A binder for this site on a gammaproteobacterial DNA-binding response regulator had to meet two chemical demands at once. Leucine, isoleucine and tyrosine side chains offered nonpolar surface to bury, but among them lay lysine, glutamate and aspartate, whose charges are costly to strip of water unless they find a partner.

Target sequence: MVKARILIIEDDLEISRLTAMYLEAENYETKIVNDGLLAIDTIKRYQPDLIILDLMLPGLDGIEICKQSRCFYFSPILVLTACADDMSEVSLLKLGADDYLTKPIHGSAH

Starting nanobody sequence: QVQLVESGGGLVQVGGSLRLSCVVSGSIHSLALMGWYRQAPGKRREMVADILGTSYAHYAGSVKGRFTISRDNAKKTSYLQMNNVKPEDTGVYYCRLFFLNEYWGQGTQVTVSS

Predicted starting complex, target first:
């Protein structure tokens, strides 16, 4: 019945929870990882159809997560960043990220 | 405030192609779900396609392989490319934007003639 299985890799507990609620309302199944150190193992165990990835994570940076995951994960990765850094954007595309979106600076969406 | 304006509807021959556009005015969240729905006379509104980000799209079974949804975040625009159209594709096509709140456009008529 679900449209897809989405892994949300986001350290902010409020943002990750709201993102999950929004996606679940649209018939996605979600799983949240708040600590980048858990990201690779969770990708392997959960087998998501799509990853939403925040670059600013404790433990392991988002560029490294993209690089390591692309050794075994070939479904889409949607990357979010708080900063429109042209160099980071180019690096992520070279590492196989499928989409690059600027993270909203506002608090939770209502 | 958020407003959605559809364009590109009209008359198209069976087997032909048509491209619908939906321009969003106002702020949109980058993770907002953009989509297209349609309603034929006497029928309920049904999902045609939606897209999360610029790359993760879903389609109704009746349009898969014939229609393509895309999104240009810089232009705040969603597109629905309708190829190999059939008479059952006739209806009013509505653009939808969803991120916690739901927004709809006014609709654009698509009529498939033989």
């Amino acid at each position: 019945m679900v449209k897809a299985r989405i892994l949300i890799i986001e350290d902010d507990l409020e943002i990750s929870r709201l993102t999950a609620m929004y996606l679940e309302a649209e018939n996605y199944e979600t799983k949240i990882v708040n600590d980048g150190l858990l990201a690779i193992d969770t990708i392997k165990r959960y087998q998501p159809d799509l990853i939403i990835l925040d670059l600013m994570l404790p433990g392991l940076d988002g560029i490294e997560i993209c690089k390591q995951s692309r050794c075994f994960y070939f479904s889409p990765i949607l990357v979010l960043t708080a900063c429109a850094d042209d160099m980071s954007e180019v690096s992520l595309l070279k590492l196989g990220a499928d989409d690059y979106l600027t993270k909203p600076i506002h608090g939770s969406a209502h | 405030q958020v407003q959605l304006v559809e364009s590109g509807g009209g008359l198209v021959q069976v087997g032909g192609s048509l491209r619908l556009s939906c321009v969003v005015s106002g702020s949109i969240h980058s993770l907002a779900l953009m989509g297209w729905y349609r309603q034929a006379p006497g029928k309920r509104r049904e999902m045609v396609a939606d897209i999360l980000g610029t790359s993760y799209a879903h389609y109704a079974g009746s349009v898969k392989g014939r229609f393509t949804i895309s999104r240009d975040n810089a232009k705040k625009t969603s597109y629905l490319q309708m190829n190999n159209v059939k008479p059952e594709d006739t209806g009013v096509y509505y653009c939808r934007l969803f991120f916690l709140n739901e927004y709809w456009g006014q609709g654009t008529q698509v009529t498939v003639s033989s």

All structures and outcomes were computed rather than measured, each effect coming from a comparison of predicted interfaces. Residues are numbered sequentially along each chain, not by an antibody scheme.

The starting binder used all three of its recognition loops. In CDR1, L31 lay against target I52 and L80. In CDR2, D50 paired with target K3, while Y56 covered a largely nonpolar patch. In CDR3, R96 paired with target E26, and F98, F99 and L100 gathered around target Y22. A script made each candidate by mutating the best design so far, the incumbent.

## Candidate 1

It would seem that L31W+L33N+R96K+F99M left predicted affinity lower than that of the starting design. The candidate could not be placed reliably, so its contacts were unknown. Tryptophan may have been too bulky for the space beside target I52 and L80, or lysine a poorer partner for target E26.

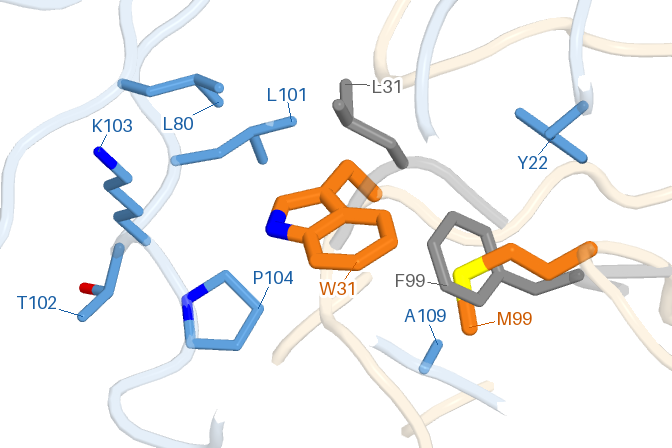
L31W and F99M are overlaid on the earlier pose, with old side chains gray, new ones orange and target residues, including Y22, L80 and L101, blue. Each close-up shows one of several predicted models, with close polar atoms joined by dashes; the description keeps to bonds found in a majority of the models.

## Candidate 2

Carrying S30G+T54S, the modelled complex appeared more stable than the incumbent. Binder G30 gave up serine's packing against target L101 but hydrogen-bonded to target T102, backbone to backbone. In CDR2, S54 kept both kinds of hydrogen bond to target D99 while shedding threonine's packing. Smaller residues may have let the loops settle more easily. Both mutations were carried forward.

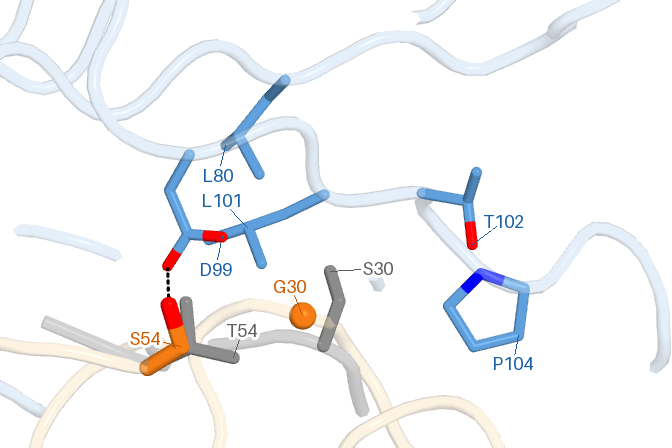
S30G and T54S are shown with target D99, L101 and T102.

## Candidate 3

According to the prediction, G30S+L52Q+G53P made the binder far worse at holding the target. No trustworthy pose emerged. Glutamine put a polar amide where binder L52 had met target L23, and proline restricted a flexible point in CDR2. Either could have compounded the return of serine at position 30.

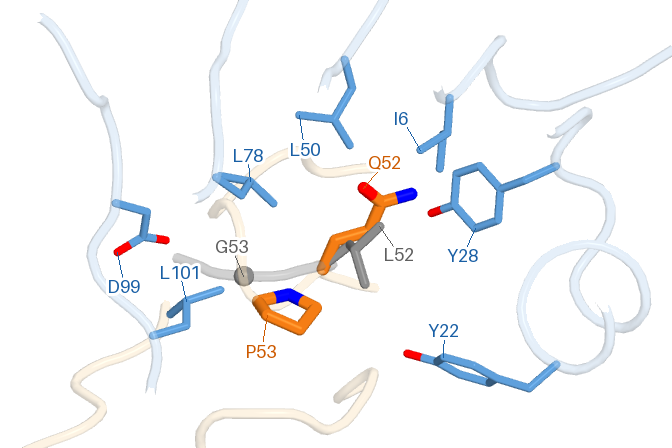
L52Q and G53P are overlaid on the earlier pose near target Y28, L50 and L78.

## Candidate 4

I28L+G30A+D50L+F99L made predicted binding much weaker, and the arrangement of the complex was uncertain. The clearest chemical loss was binder D50, since leucine could not replace its salt bridge to target K3, although the other three mutations may have shared the blame.

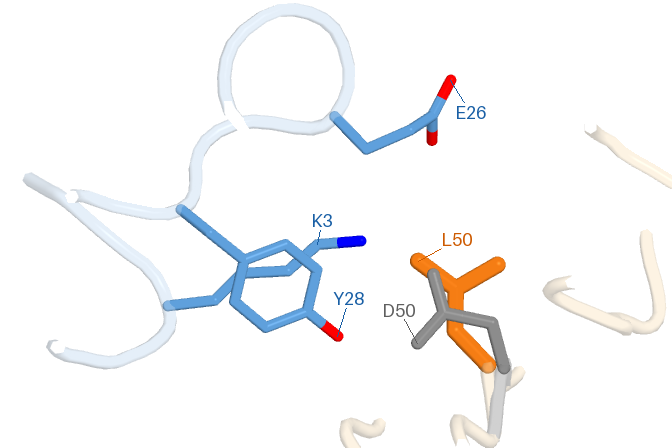
D50L is overlaid on the earlier pose beside target K3, E26 and Y28.

## Candidate 5

Y56L, it seemed, left predicted affinity far higher. This CDR2 leucine kept tyrosine's contacts with target A4 and L50 and also reached target I6, suggesting that a compact, branched hydrocarbon fitted the patch better than a flat phenol. Elsewhere, binder N73 gained a hydrogen bond to target D99 and packing against target L101, while binder L52 left target L23. The candidate became the incumbent.

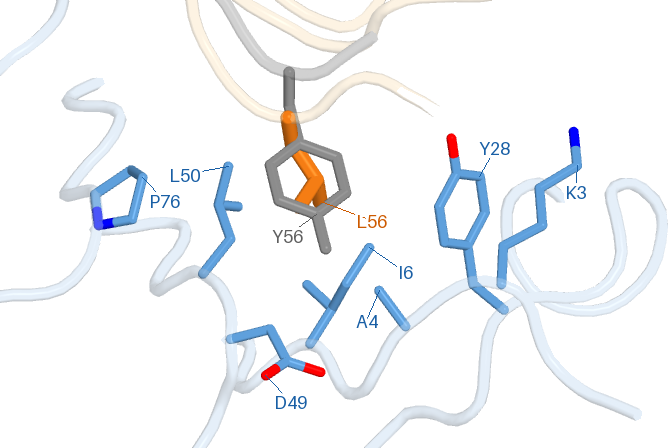
Y56L is shown among target A4, I6, Y28 and L50.

## Candidate 6

With S54R+S55V+L100G, the computed complex appeared more stable than the incumbent. Binder R54 kept the backbone hydrogen bond to target D99 and added a salt bridge, while V55 extended serine's contact with target P76 to target D98. Binder position 100 only grazed target Y22, before and after. The gains apparently outweighed the loss of backbone hydrogen bonds from binder L31, L33 and F98 to that tyrosine. All three mutations were kept.

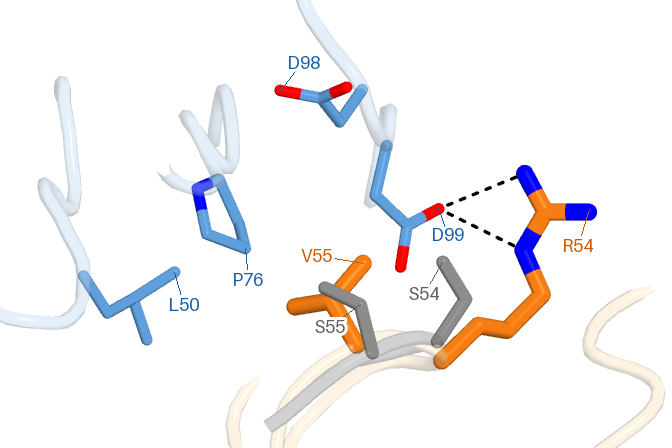
S54R and S55V are shown with target P76, D98 and D99.

## Candidate 7

L31K+F98L was predicted to make the binder much worse at holding the target. Binder L31 had nestled among target I52, L78 and L80. Lysine abandoned that cluster for target D99, Y100 and T102, and its salt bridge to the aspartate probably did not repay the lost nonpolar burial. Binder L98 kept target E26 but lost phenylalanine's contacts with target Y22 and A25.

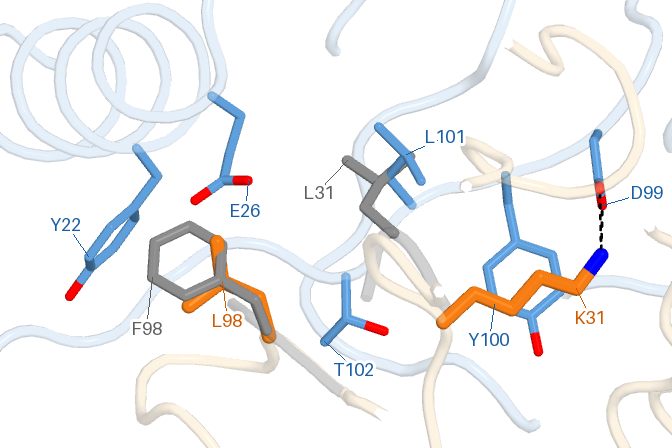
L31K and F98L are shown near target Y22, E26 and D99, with the old binder overlaid on the new pose.

## Candidate 8

L33I made predicted binding essentially no different. This CDR1 residue still lay against target E26 but released target Y28, which binder L52 took up, perhaps in compensation. The incumbent stayed.

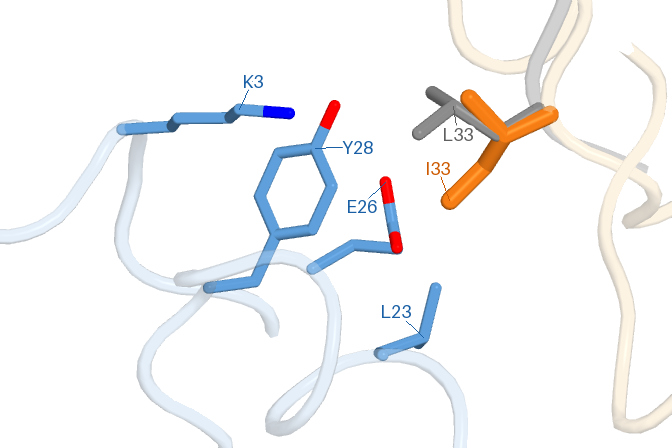
L33I is shown beside target E26 and Y28.

## Candidate 9

It would seem that R96M+F99Y left computed affinity far lower. Binder Y99 rested against target Y22 much as phenylalanine had, but uncharged M96 lost the salt bridge to target E26 and found no lasting contact. The broken ion pair was the likelier cause, although the backbone bond between binder G30 and target T102 also disappeared.

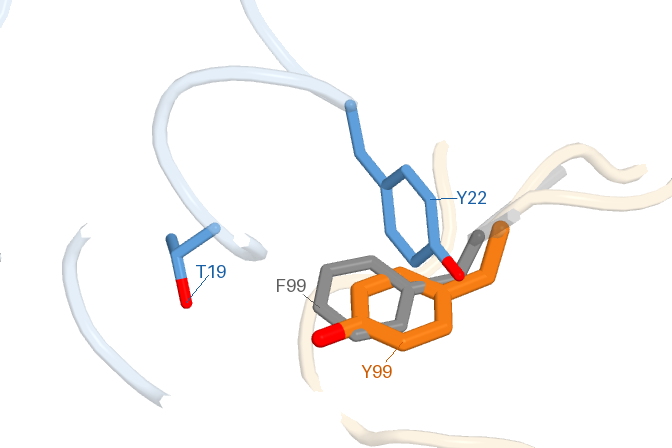
F99Y is shown with target T19 and Y22.

## Candidate 10

Carrying L31Y+V55A+R96H, the modelled complex appeared far less stable than the incumbent. Every loop gave something up. Binder Y31 merely brushed target L101 instead of entering leucine's nonpolar cluster, A55 held target P76 but lost target D98, and H96 no longer engaged target E26. These costs could not be separated.

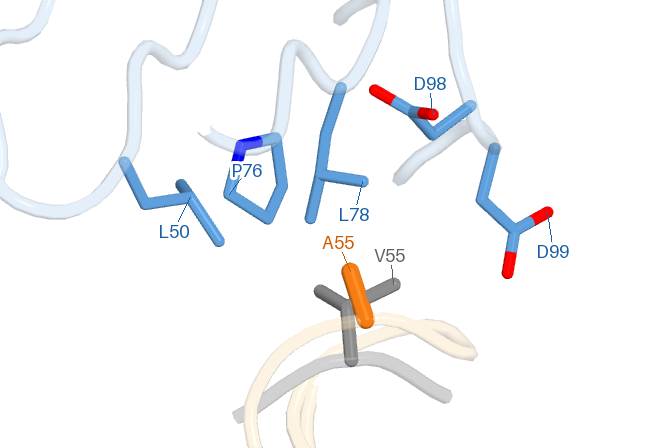
V55A is shown near target P76 and D98.

## Candidate 11

According to the prediction, R96V+F98M made the binder worse at holding the target. Valine removed the salt bridge to target E26, which now lay near another negative charge, binder E102. Methionine still touched target E26 but did not reproduce the aromatic ring's packing against target Y22 and A25.

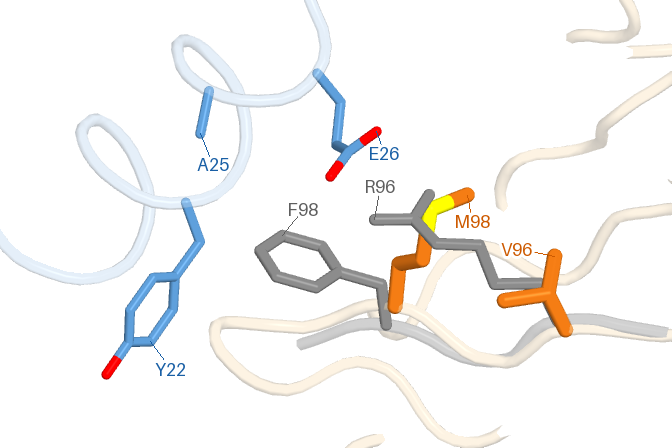
F98M and R96V are shown with target Y22, A25 and E26.

## Candidate 12

S27D+H29W+D50N weakened predicted binding. Binder position 27 had no persistent contact in either form, and W29 lost histidine's contact with target P104. Neutral N50 ended the close approach of like charges at target E26 but also gave up the salt bridge to target K3, possibly a poor exchange.

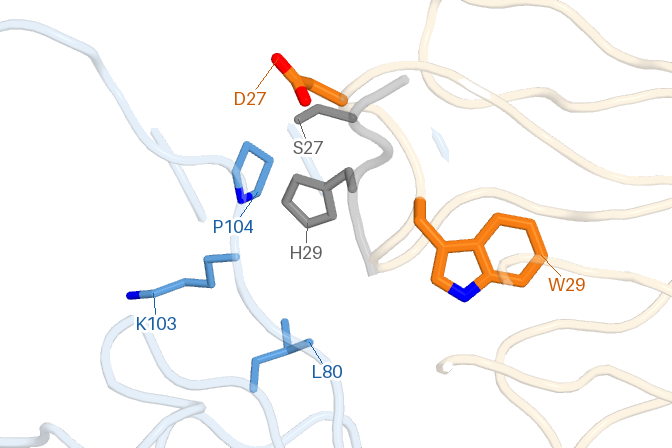
H29W and S27D are shown with target L80, K103 and P104.

## Candidate 13

L33I+G53V+H58N+F99M appeared to leave predicted affinity higher. Binder V53 packed against target L78 and L101, which glycine had scarcely reached. Binder L31 regained its backbone hydrogen bond to target Y22 and exchanged packing against target L80 for Y22 and L101.

There were losses too. Binder I33 released target Y28, N58 kept its packing on target K3 without histidine's hydrogen bond, and M99 only skimmed target Y22. Binder H29 and G30 lost their holds on target P104 and T102. Filling the space at position 53 was a plausible source of the gain, though no candidate isolated it. All four mutations passed into the new incumbent.

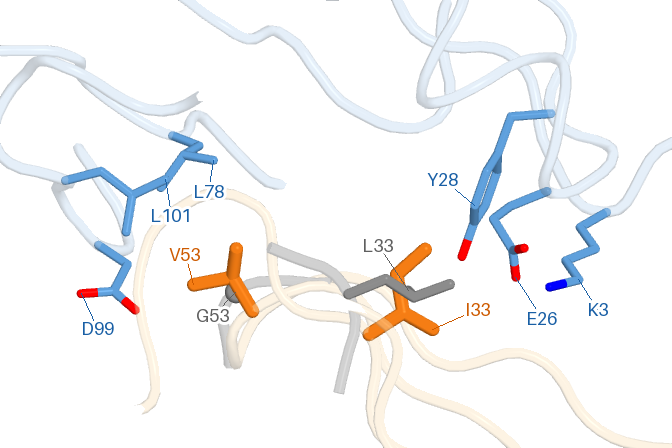
L33I and G53V are shown with target E26, Y28, L78 and L101.

## Candidate 14

With L31D+V55A+N58Q+F98Q, the predicted complex appeared far less stable than the incumbent, and no dependable pose was found. Aspartate would have brought a charge to leucine's place beside target I52, L101 and I105, while glutamine at binder position 98 removed an aromatic partner of target Y22. Both were plausible liabilities.

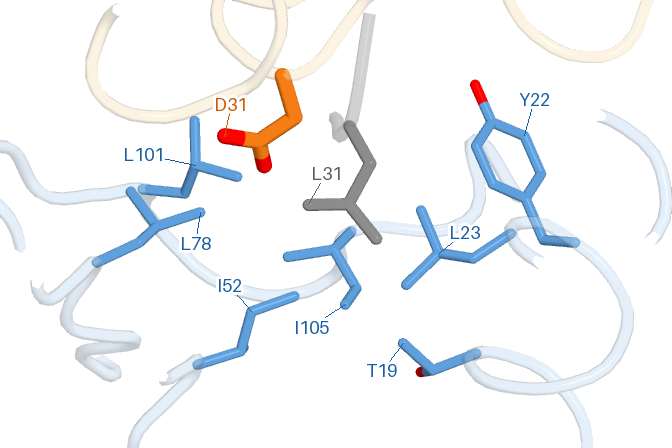
L31D is overlaid on the earlier pose among target Y22, I52, L101 and I105.

## Candidate 15

G30S+R54T+L56Y+N58H, which restored four starting residues, was predicted to make the binder far worse at holding the target. Binder T54 lost the salt bridge to target D99. Y56 touched target A4 and D49 but lacked leucine's contacts with target I6, Y28 and L50, in keeping with candidate 5. Binder S30 made no stable contact, and H58 still lay against target K3.

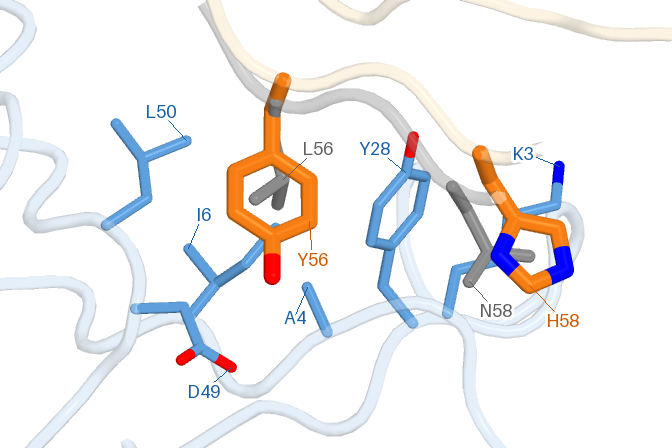
L56Y and N58H are shown with target K3, A4, I6 and D49.

## Candidate 16

L52M+L56A+G100A made computed binding much weaker. Binder M52 kept target L23 and traded target Y28 for L50, while A100 remained peripheral. Binder A56 hardly reached the patch that leucine had filled. Read alongside the tyrosine result, this suggested that position 56 needed both sufficient reach and a suitable shape.

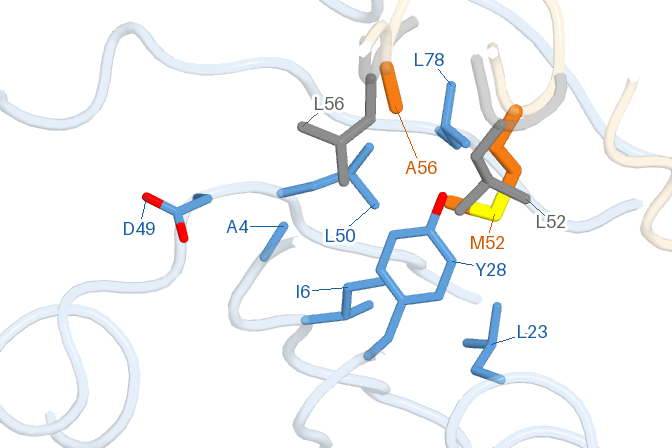
L52M and L56A are shown among target I6, L23, Y28 and L50.

## Candidate 17

It would seem that G30I+L52T+V55T+F98G left predicted affinity far lower. Without a credible pose, only the old contacts offered clues. The threonines introduced hydroxyls where the binder had covered target L23, Y28, L50 and P76, and glycine deleted the ring that had rested against target Y22.

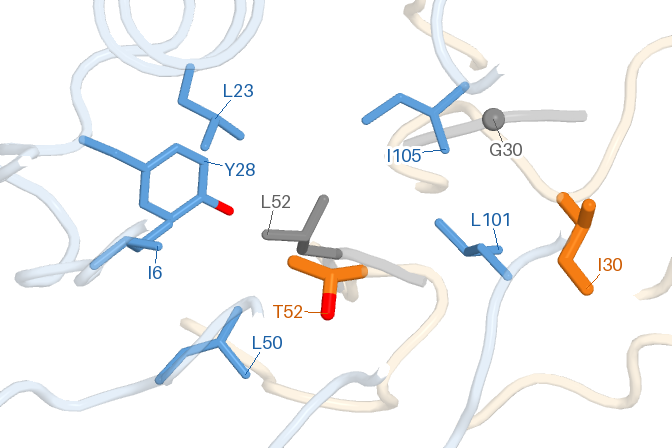
L52T and G30I are overlaid on the earlier pose near target L23, Y28, L101 and I105.

## Candidate 18

Carrying G30R+L31I+D50R, the modelled complex appeared much less stable than the incumbent. Binder R30 made only glancing contacts, and I31 kept most of leucine's partners but missed target I52. Binder R50 replaced the salt bridge to target K3 with hydrogen bonds to target Y28 and the E26 backbone. The charge reversal may have displaced CDR2, since binder V55, L56 and N58 all lost some packing.

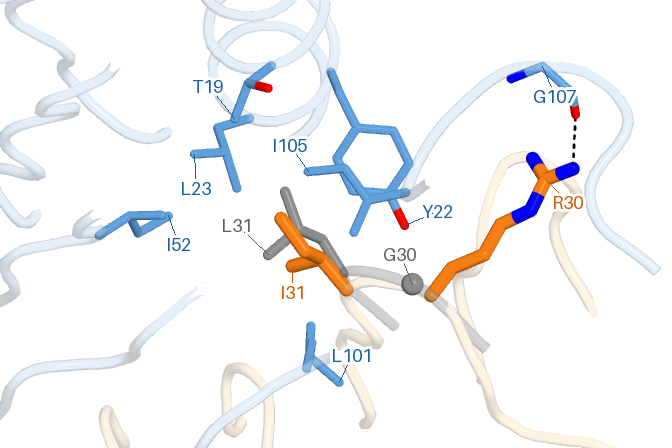
L31I and G30R are shown with target Y22, I52, I105 and G107.

## Candidate 19

According to the prediction, L31S+N58A+F98M+G100S made the binder far worse at holding the target. Its position on the target was unresolved. Small, polar serine was unlikely to fill the nonpolar seat of binder L31, and F98M had already lost contact with target Y22 in candidate 11.

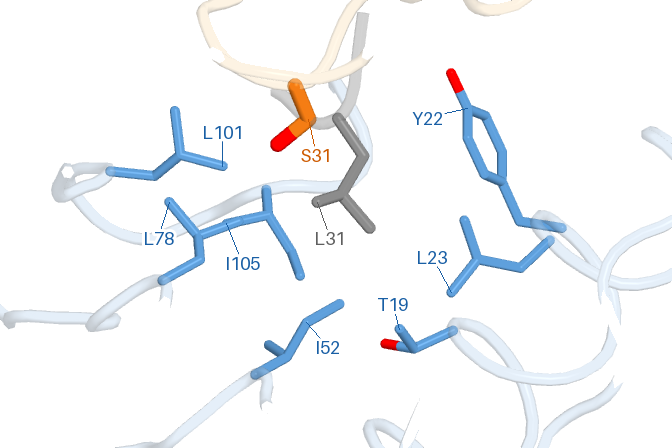
L31S is overlaid on the earlier pose among target Y22, I52 and L101.

## The final design and its site

Candidate 13 was the best design overall, with predicted binding far stronger than at the start and a confidently modelled interface. It differed from the starting nanobody by S30G+L33I+G53V+T54R+S55V+Y56L+H58N+F99M+L100G.

Final sequence: QVQLVESGGGLVQVGGSLRLSCVVSGSIHGLAIMGWYRQAPGKRREMVADILVRVLANYAGSVKGRFTISRDNAKKTSYLQMNNVKPEDTGVYYCRLFMGNEYWGQGTQVTVSS

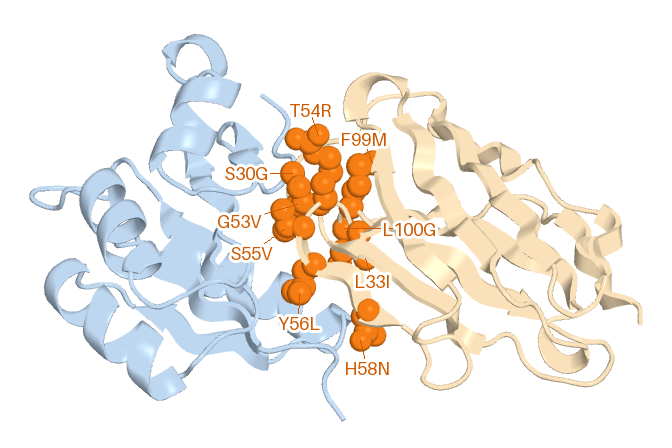
The whole final complex is shown with the target pale blue, the binder pale orange and side chains that differ from the start as orange spheres.

The predictions favored closely fitted aliphatic side chains on the target's nonpolar surface. The firmest evidence was for leucine at binder position 56, against target A4, I6, Y28 and L50, because that mutation produced a large gain alone. The other preferences were inferred from grouped mutations. They placed binder L31 against target Y22, I52, L101 and I105, L52 against target L23 and Y28, V53 against target L78 and L101, and V55 against target L50 and P76. Binder F98 supplied an aromatic partner for target Y22, and glycine was preferred at binder position 30.

Around this core, the predictions favored complementary charges: binder D50 for target K3, R54 for target D99 and R96 for target E26. Binder position 33 accepted either leucine or isoleucine, and positions 99 and 100 needed little contact. The changes to avoid, on this computed evidence, were charged, polar or aromatic residues at binder position 31, tyrosine or alanine at 56, polar residues at 52, removal of the ring at 98, and replacement of the residues that formed the salt bridges.